The target is a serine/threonine protein kinase from Brevibacillus laterosporus.

Target sequence: MNLYNDMTEQELKHLLDNKMGKLLGEGNHGKVFELGDDYVIKYFIGRSYTEDYVALEALQESKFTPRLYAHVHDTYVVMEKVRGITLSDYLTINKTLPEGIETQVEELIREYAELGWQLPDLKEREHILWIEEDRAIKYIDFGVMDNFITVKERHPEFYKKTIDNQVKDSISVITKAKEFGIFV

Starting minibinder sequence: MKKRKFTDEDLEELIELLEDEGTDSANFLIEIIDDIPKKKHIVRMLKSYIDNLDDDPELADALKEFFKEF

The two are predicted to dock like this:
């Protein structure tokens, strides 16, 4: 058991015993539940991706990453509850995306890439949440990420070009979504 | 757009294509493929990189054709 950001074993036990809430999502990586007012817990299912916490832990210095509070090997991770809606839901509701979203998505991609981690294809836009109160995004699905530090170190020019292309492609997806009112 | 799964056989065909091209760019991509952590990323990164092959348009065209199903 690893604890982070002043989470205590006693506090975690109290949350688990008394504050488990509704299921928020289920996927290839496991099940995500509310845990009190301020946390979520992700339980790993089957051959869960233990690398979910590895990327999440490695990216804690980024403003785009939810705070990590607890990790139990092959069992669960506890992180900050991000109070937002997916970019997909935002687009469905508003028929456009937030002003300035292109800049934030570029910053997200480049900040994670500098740390050696790449996002998946942006058409899985259910992994980026828009937080209206902050007018900011956070990324929430670390189990699909892989470490590219070897490519970054051995082939820095190639790595940079692939990141530039990912940014260009992501901005193109956003631009078309704003134009058509749907992700294409 | 429906995309086909990238298999070990597809990777062998890709490497053979790059070896047959034999250019500096093709040999560079062979070297990079060994450092990419998973096969699924090979498609994404190389497909994305095609636009950066201005020096080798024949290779760019061959790769566009190769990756159109993925």
């Amino acid at each position: 058991m690893n604890l982070y950001n002043d989470m205590t074993e006693q506090e975690l036990k109290h949350l688990l015993d008394n504050k488990m809430g509704k299921l928020l999502g289920e996927g290839n990586h496991g099940k995500v539940f509310e845990l009190g007012d301020d946390y979520v817990i992700k339980y790993f299912i089957g051959r869960s991706y233990t690398e979910d916490y590895v990327a999440l832990e490695a990216l804690q210095e980024s403003k785009f990453t939810p705070r990590l509070y607890a990790h139990v090997h092959d069992t669960y991770v506890v992180m900050e509850k991000v109070r937002g809606i997916t970019l997909s839901d935002y687009l469905t509701i508003n028929k456009t995306l937030p002003e300035g979203i292109e800049t934030q998505v570029e910053e997200l991609i480049r900040e994670y890439a500098e740390l050696g981690w790449q996002l998946p294809d942006l058409k899985e836009r259910e992994h980026i949440l828009w937080i209206e109160e902050d007018r900011a995004i956070k990324y929430i699905d670390f189990g699909v990420m892989d470490n590219f530090i070897t490519v970054k170190e051995r082939h820095p020019e190639f790595y940079k070009k692939t990141i530039d292309n990912q940014v260009k492609d992501s901005i193109s997806v956003i631009t078309k979504a704003k134009e058509f009112g749907i992700f294409v | 757009m429906k995309k086909r799964k990238f298999t070990d056989e597809d990777l062998e065909e890709l490497i053979e294509l790059l070896e047959d091209e034999g250019t500096d760019s093709a040999n560079f991509l062979i070297e990079i493929i060994d450092d990419i952590p998973k096969k699924k990323h090979i498609v994404r990164m190389l497909k994305s990189y095609i636009d950066n092959l201005d020096d080798d348009p024949e290779l760019a065209d061959a790769l566009k054709e190769f990756f159109k199903e993925f």

All structures and outcomes here are computed rather than measured, so real binding may differ.

Do four binder substitutions, D to Y at position 35, H to F at 41, R to L at 44 and D to A at 51, make association with the target less stable?

Result: Yes, it is predicted to be less stable, so the starting design remains the template for the next mutant. In helix 2, Y35 replaces a salt bridge to target R154 with a hydrogen bond. In helix 3, F41 and L44 add packing but give up hydrogen bonds to target D146 and Q118. The polar losses may outweigh the packing, though no single substitution can be blamed.

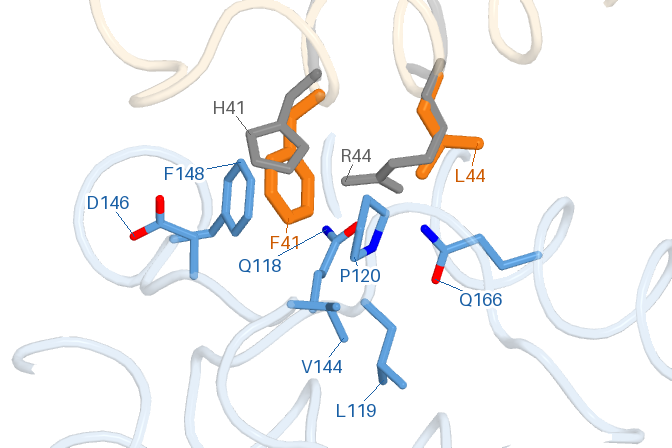
H to F at 41 and R to L at 44, with old side chains gray, new ones orange and target residues, including Q118, P120 and D146, blue. Only one of the repeated predictions is pictured each time, with dashes for its possible hydrogen bonds; the discussion ignores those that don't recur across predictions.

Is I to V at position 32 affinity-enhancing, affinity-reducing or affinity-neutral?

Result: Affinity-enhancing in the prediction, and this mutant becomes the template. The smaller helix 2 side chain still rests against target H155 and F158, while binder F28 now reaches H155 too. Trimming a carbon may let the helix settle more snugly.

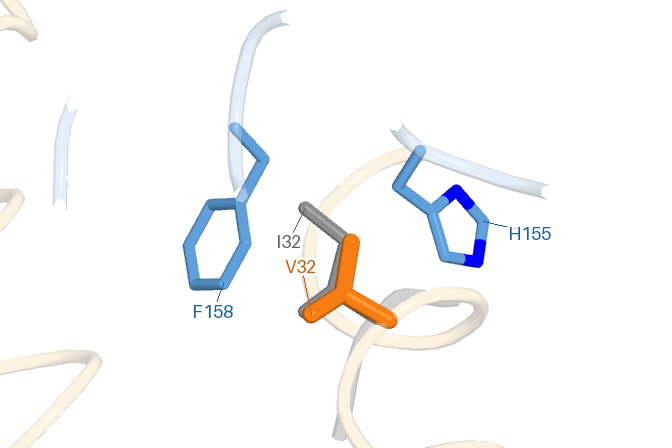
I to V at 32, with target H155 and F158.

Would M to A at position 45 likely compromise the binder's hold?

Result: Yes, the predicted hold is far weaker, and the template stays. Methionine reaches from helix 3 to target F148, F158 and T162, whereas alanine meets only F158, which binder L46 also stops touching. The short side chain probably leaves this hydrophobic patch underfilled in the present template.

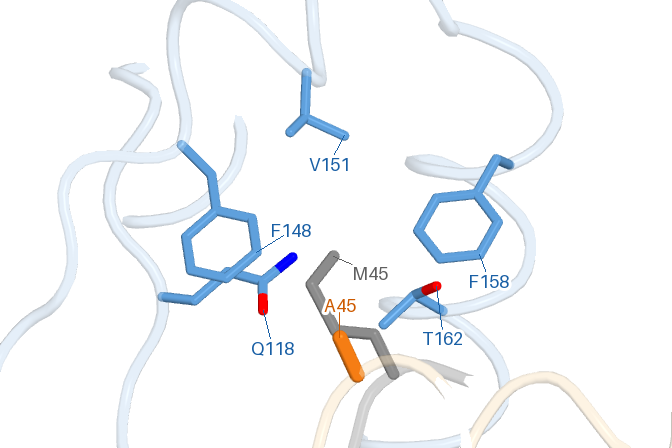
M to A at 45, with target F148, F158 and T162.

Does N to S at position 52 raise binding?

Result: It is predicted to, and S52 is carried forward. Asparagine in helix 3 lies against target K161, which serine only grazes. Elsewhere, binder H41 and R44 gain contact with target P120, and binder S48 with target T162, so the benefit may come from how the whole helix sits.

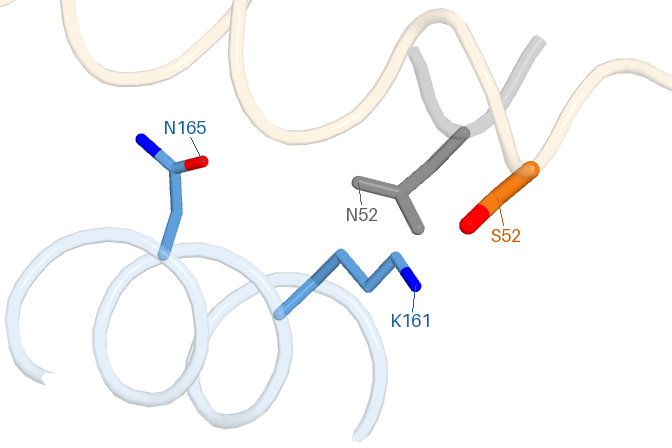
N to S at 52, with target K161 and N165.

Is the mutant with D to P at position 54 a better binder than the template?

Result: No, they are predicted to be on par, and the template is kept. Neither residue engages the target consistently from this loop. Binder D51 loses its salt bridge to target K161, apparently at little cost.

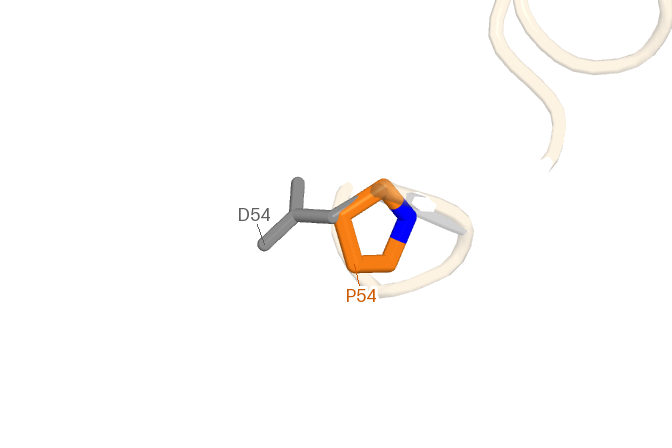
D to P at 54, with no target residue near enough to draw.

Does D to P at position 51 make the association less stable?

Result: Yes, modelled stability falls, so D51 stays. Proline trades the salt bridge to target K161 for contact with target N165. Further along helix 3, binder R44, M45 and L46 lose contacts with target Q118, T162 and F158, respectively. Proline cannot donate a backbone hydrogen bond and may distort the helix.

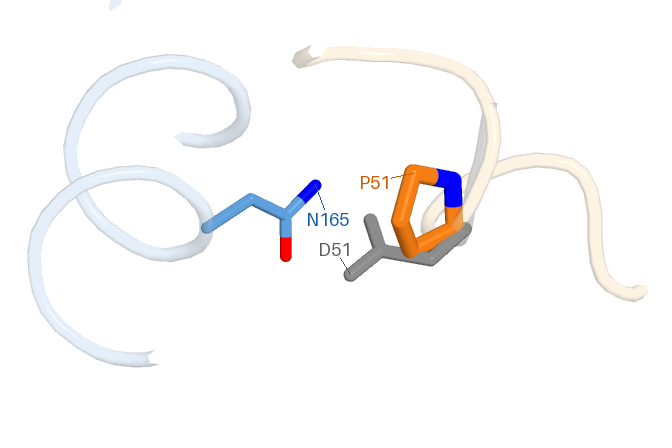
D to P at 51 beside target N165, with the old binder laid onto the new pose.

Does P to L at position 37 enhance affinity, reduce it or leave it unchanged?

Result: It greatly reduces predicted affinity and is dropped. Proline sits in the loop between helices 2 and 3, against target F148. The mutant cannot be placed reliably on the target, so its contacts are unknown. Proline's rigidity may help shape this turn.

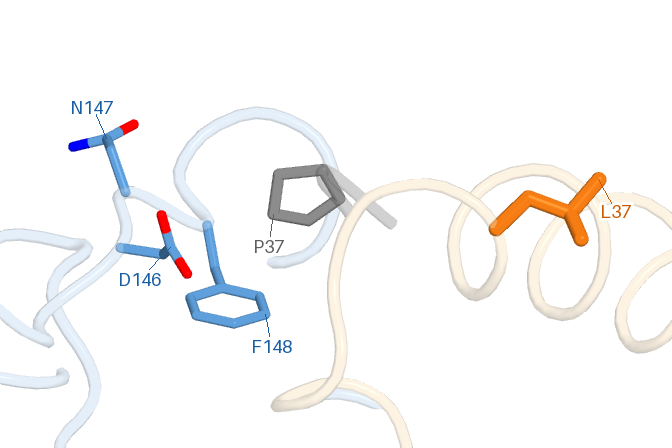
P to L at 37, laid onto the template's pose, with target D146, N147 and F148.

Would K to R at position 40, H to M at 41, M to A at 45 and S to R at 48 together loosen the binder's hold?

Result: Unlikely; the hold is expected to tighten, and all four helix 3 substitutions enter the template. Where serine reaches only target T162 and N165, R48 adds a salt bridge to target D121, hydrogen bonds to Q118 and the L119 backbone, and packing against Q166. Binder R40 pairs with target D146, and binder R44 with target E124. M41 keeps histidine's contact with target D146 and F148, without the hydrogen bond.

Binder A45, costly alone, now touches both target F148 and F158, which also gain binder I36 and L29, respectively. The new surroundings may compensate for its small size, but this mutant isolates no substitution's contribution.

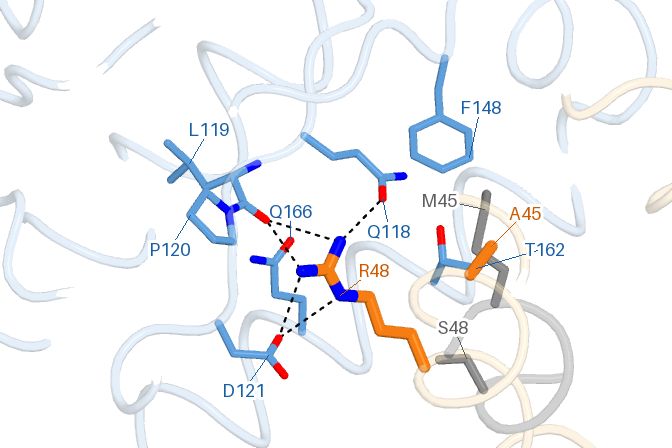
S to R at 48 and M to A at 45, with target Q118, D121, F148 and T162.

Does R to N at position 48 raise binding?

Result: It doesn't; predicted binding drops, and R48 stays. Asparagine retains target T162 and the backbone hydrogen bond to N165, but loses Q118, L119, D121 and Q166. The salt bridge from binder R44 to target E124 also goes. Arginine's reach and charge both appear to suit this polar site.

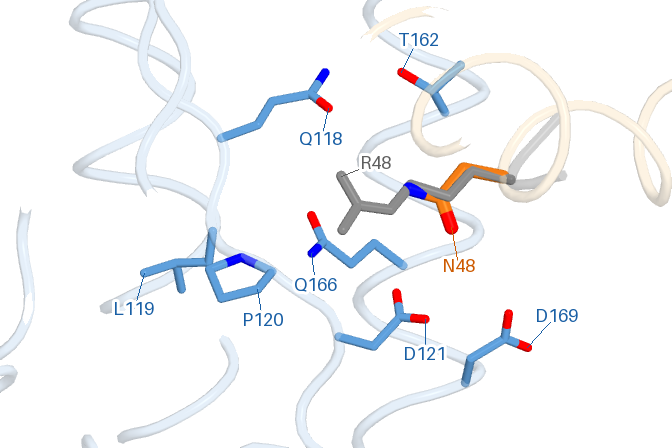
R to N at 48, with target Q118, L119, D121 and Q166.

Do V to I at position 32, M to R at 41, A to M at 45 and R to S at 48 make a better binder than the template?

Result: No, the prediction is a much poorer binder, and none is kept. M45 regains target T162 and R41 forms a salt bridge to target D146, but S48 is left touching only target N165. Losing the arginine's network plausibly contributes, as may undoing the favorable valine, though their shares cannot be separated.

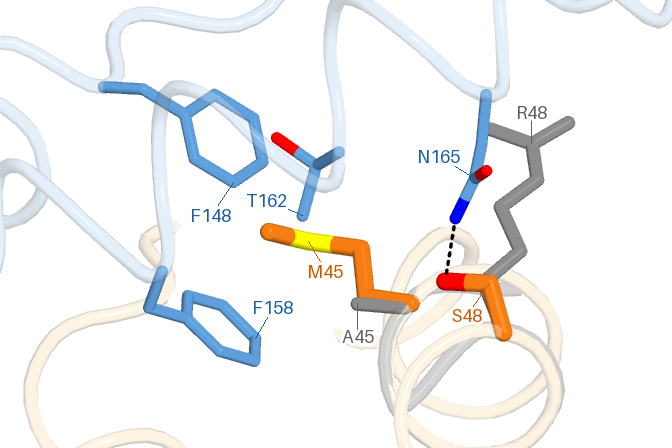
R to S at 48 and A to M at 45, with target F148, F158, T162 and N165 and the old binder laid onto the new pose.

Does E to H at position 31 destabilize the association?

Result: No, computed stability is about the same, and E31 stays. Both side chains merely brush target H155 from helix 2, which may explain why removing the negative charge matters so little.

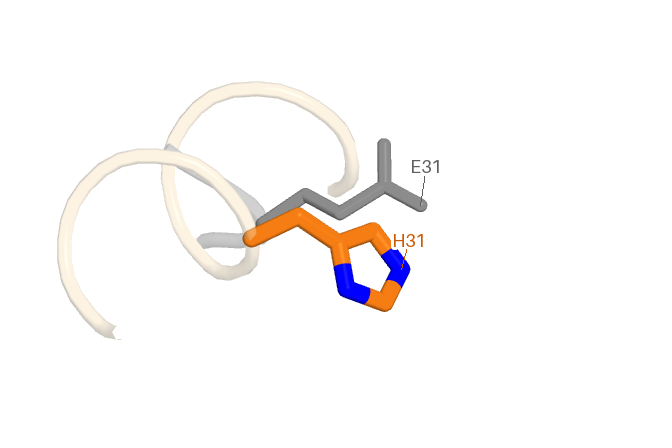
E to H at 31, with no target residue close enough to show.

How would you categorize the effect of R to W at position 40 on affinity?

Result: Affinity-neutral, as modelled, so the template is unchanged. Tryptophan gives up the salt bridge to target D146 and finds no lasting partner. That bridge seems dispensable, perhaps because other binder residues also engage D146.

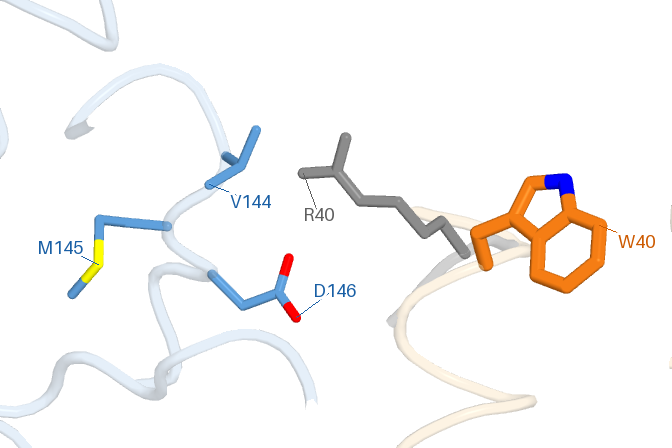
R to W at 40, with target V144, M145 and D146.

Would E to K at position 31, R to F at 40, R to K at 48 and D to G at 51 likely compromise the hold?

Result: Yes, a weaker hold is expected, and the mutant is set aside. K48 preserves arginine's hydrogen bonds but not its salt bridge to target D121. The bridges from binder position 40 to target D146 and from binder R44 to target E124 also disappear. Lysine may be an incomplete substitute, and glycine may loosen helix 3, but neither is tested alone.

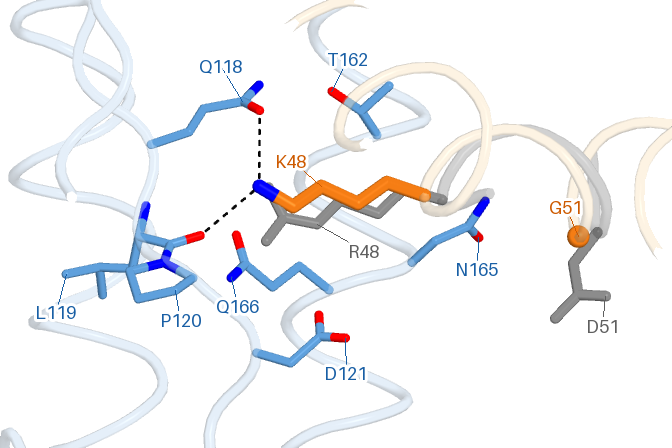
R to K at 48 and D to G at 51, with target Q118, D121 and N165.

Does R to V at position 40 increase binding?

Result: It doesn't; predicted binding is flat, and R40 remains. Valine loses the pairing with target D146, while binder M41 picks up target N147. As with tryptophan, this suggests that position 40 needs no positive charge.

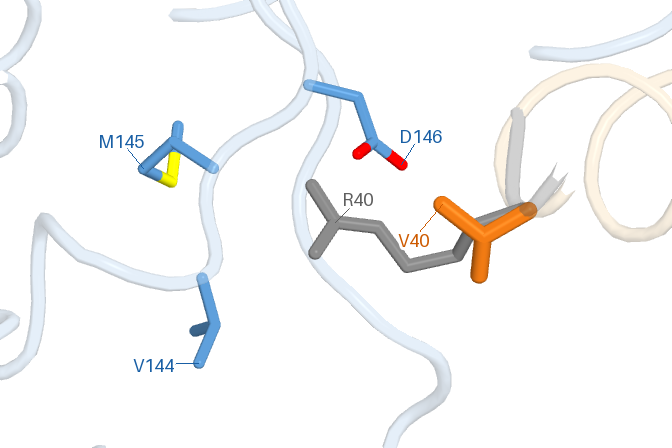
R to V at 40, with target V144, M145 and D146.

Is the version with S to Y at position 52 a better binder than the template?

Result: No, the prediction puts them level, so S52 stays. Tyrosine lies against target K161 and N165, replacing the hydrogen bond that serine now makes to N165. Packing may offset that loss. Since a large ring is tolerated, small size alone is unlikely to explain serine's earlier advantage.

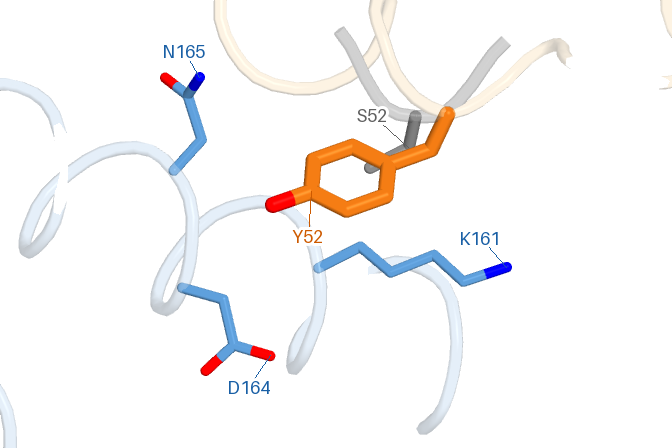
S to Y at 52, with target K161, D164 and N165.

Do F to I at position 28, E to Y at 31, V to Y at 32 and D to Q at 35 make the association less stable?

Result: Yes, it is predicted to be far less stable, and the template stands. In the template's helix 2, F28 and V32 cover target F158, while D35 pairs with target R154 and hydrogen bonds to H155. The mutant has no trustworthy placement, so crowding by Y32 and loss of the D35 charge are only possible explanations.

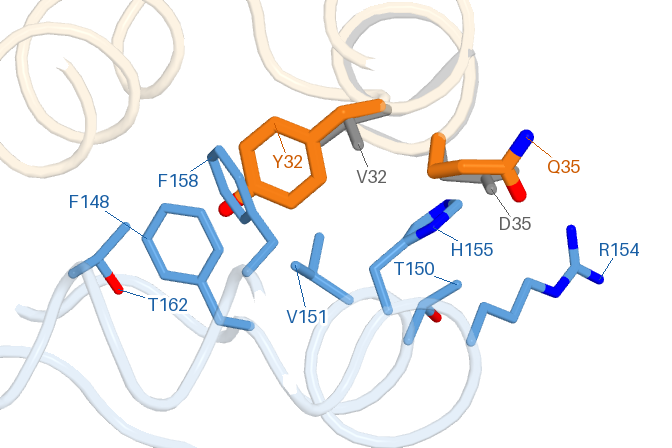
D to Q at 35 and V to Y at 32, laid onto the template's pose, with target R154, H155 and F158.

The best design overall carries V32, R40, M41, A45, R48 and S52. It is predicted to bind far better than the start, with a confidently modelled interface.

Final sequence: MKKRKFTDEDLEELIELLEDEGTDSANFLIEVIDDIPKKRMIVRALKRYIDSLDDDPELADALKEFFKEF

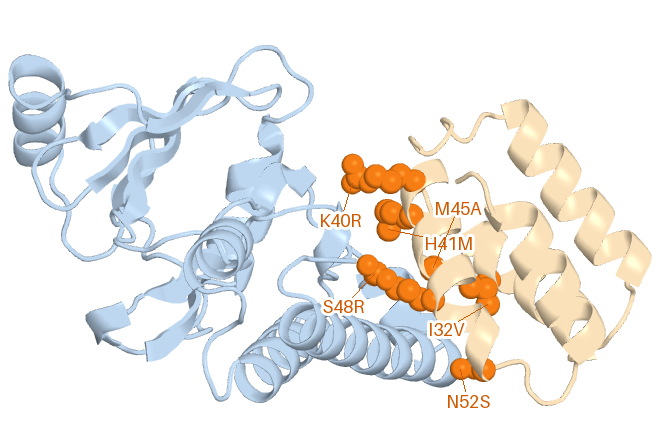
The final complex, with the target pale blue, the binder pale orange and side chains that differ from the start as orange spheres.

Against this target, the predictions favor hydrophobic cover for its F148 and F158, supplied by binder F28, L29, V32, I36, M41, A45 and Y49. Valine is preferred to isoleucine at 32, and alanine at 45 succeeds only alongside other helix 3 substitutions. They also favor a long, positive arginine at 48, reaching target Q118, L119 and D121, and serine over asparagine at 52. Binder D35 and R44 provide complementary charges for target R154 and for target E124 and D146, respectively, though neither is varied alone.

Binder positions 31, 40 and 54 tolerate the single substitutions tried. The predictions argue against replacing loop residue P37 with leucine, putting proline into the helix at 51, shortening R48, or remodelling the contact face of helix 2 all at once.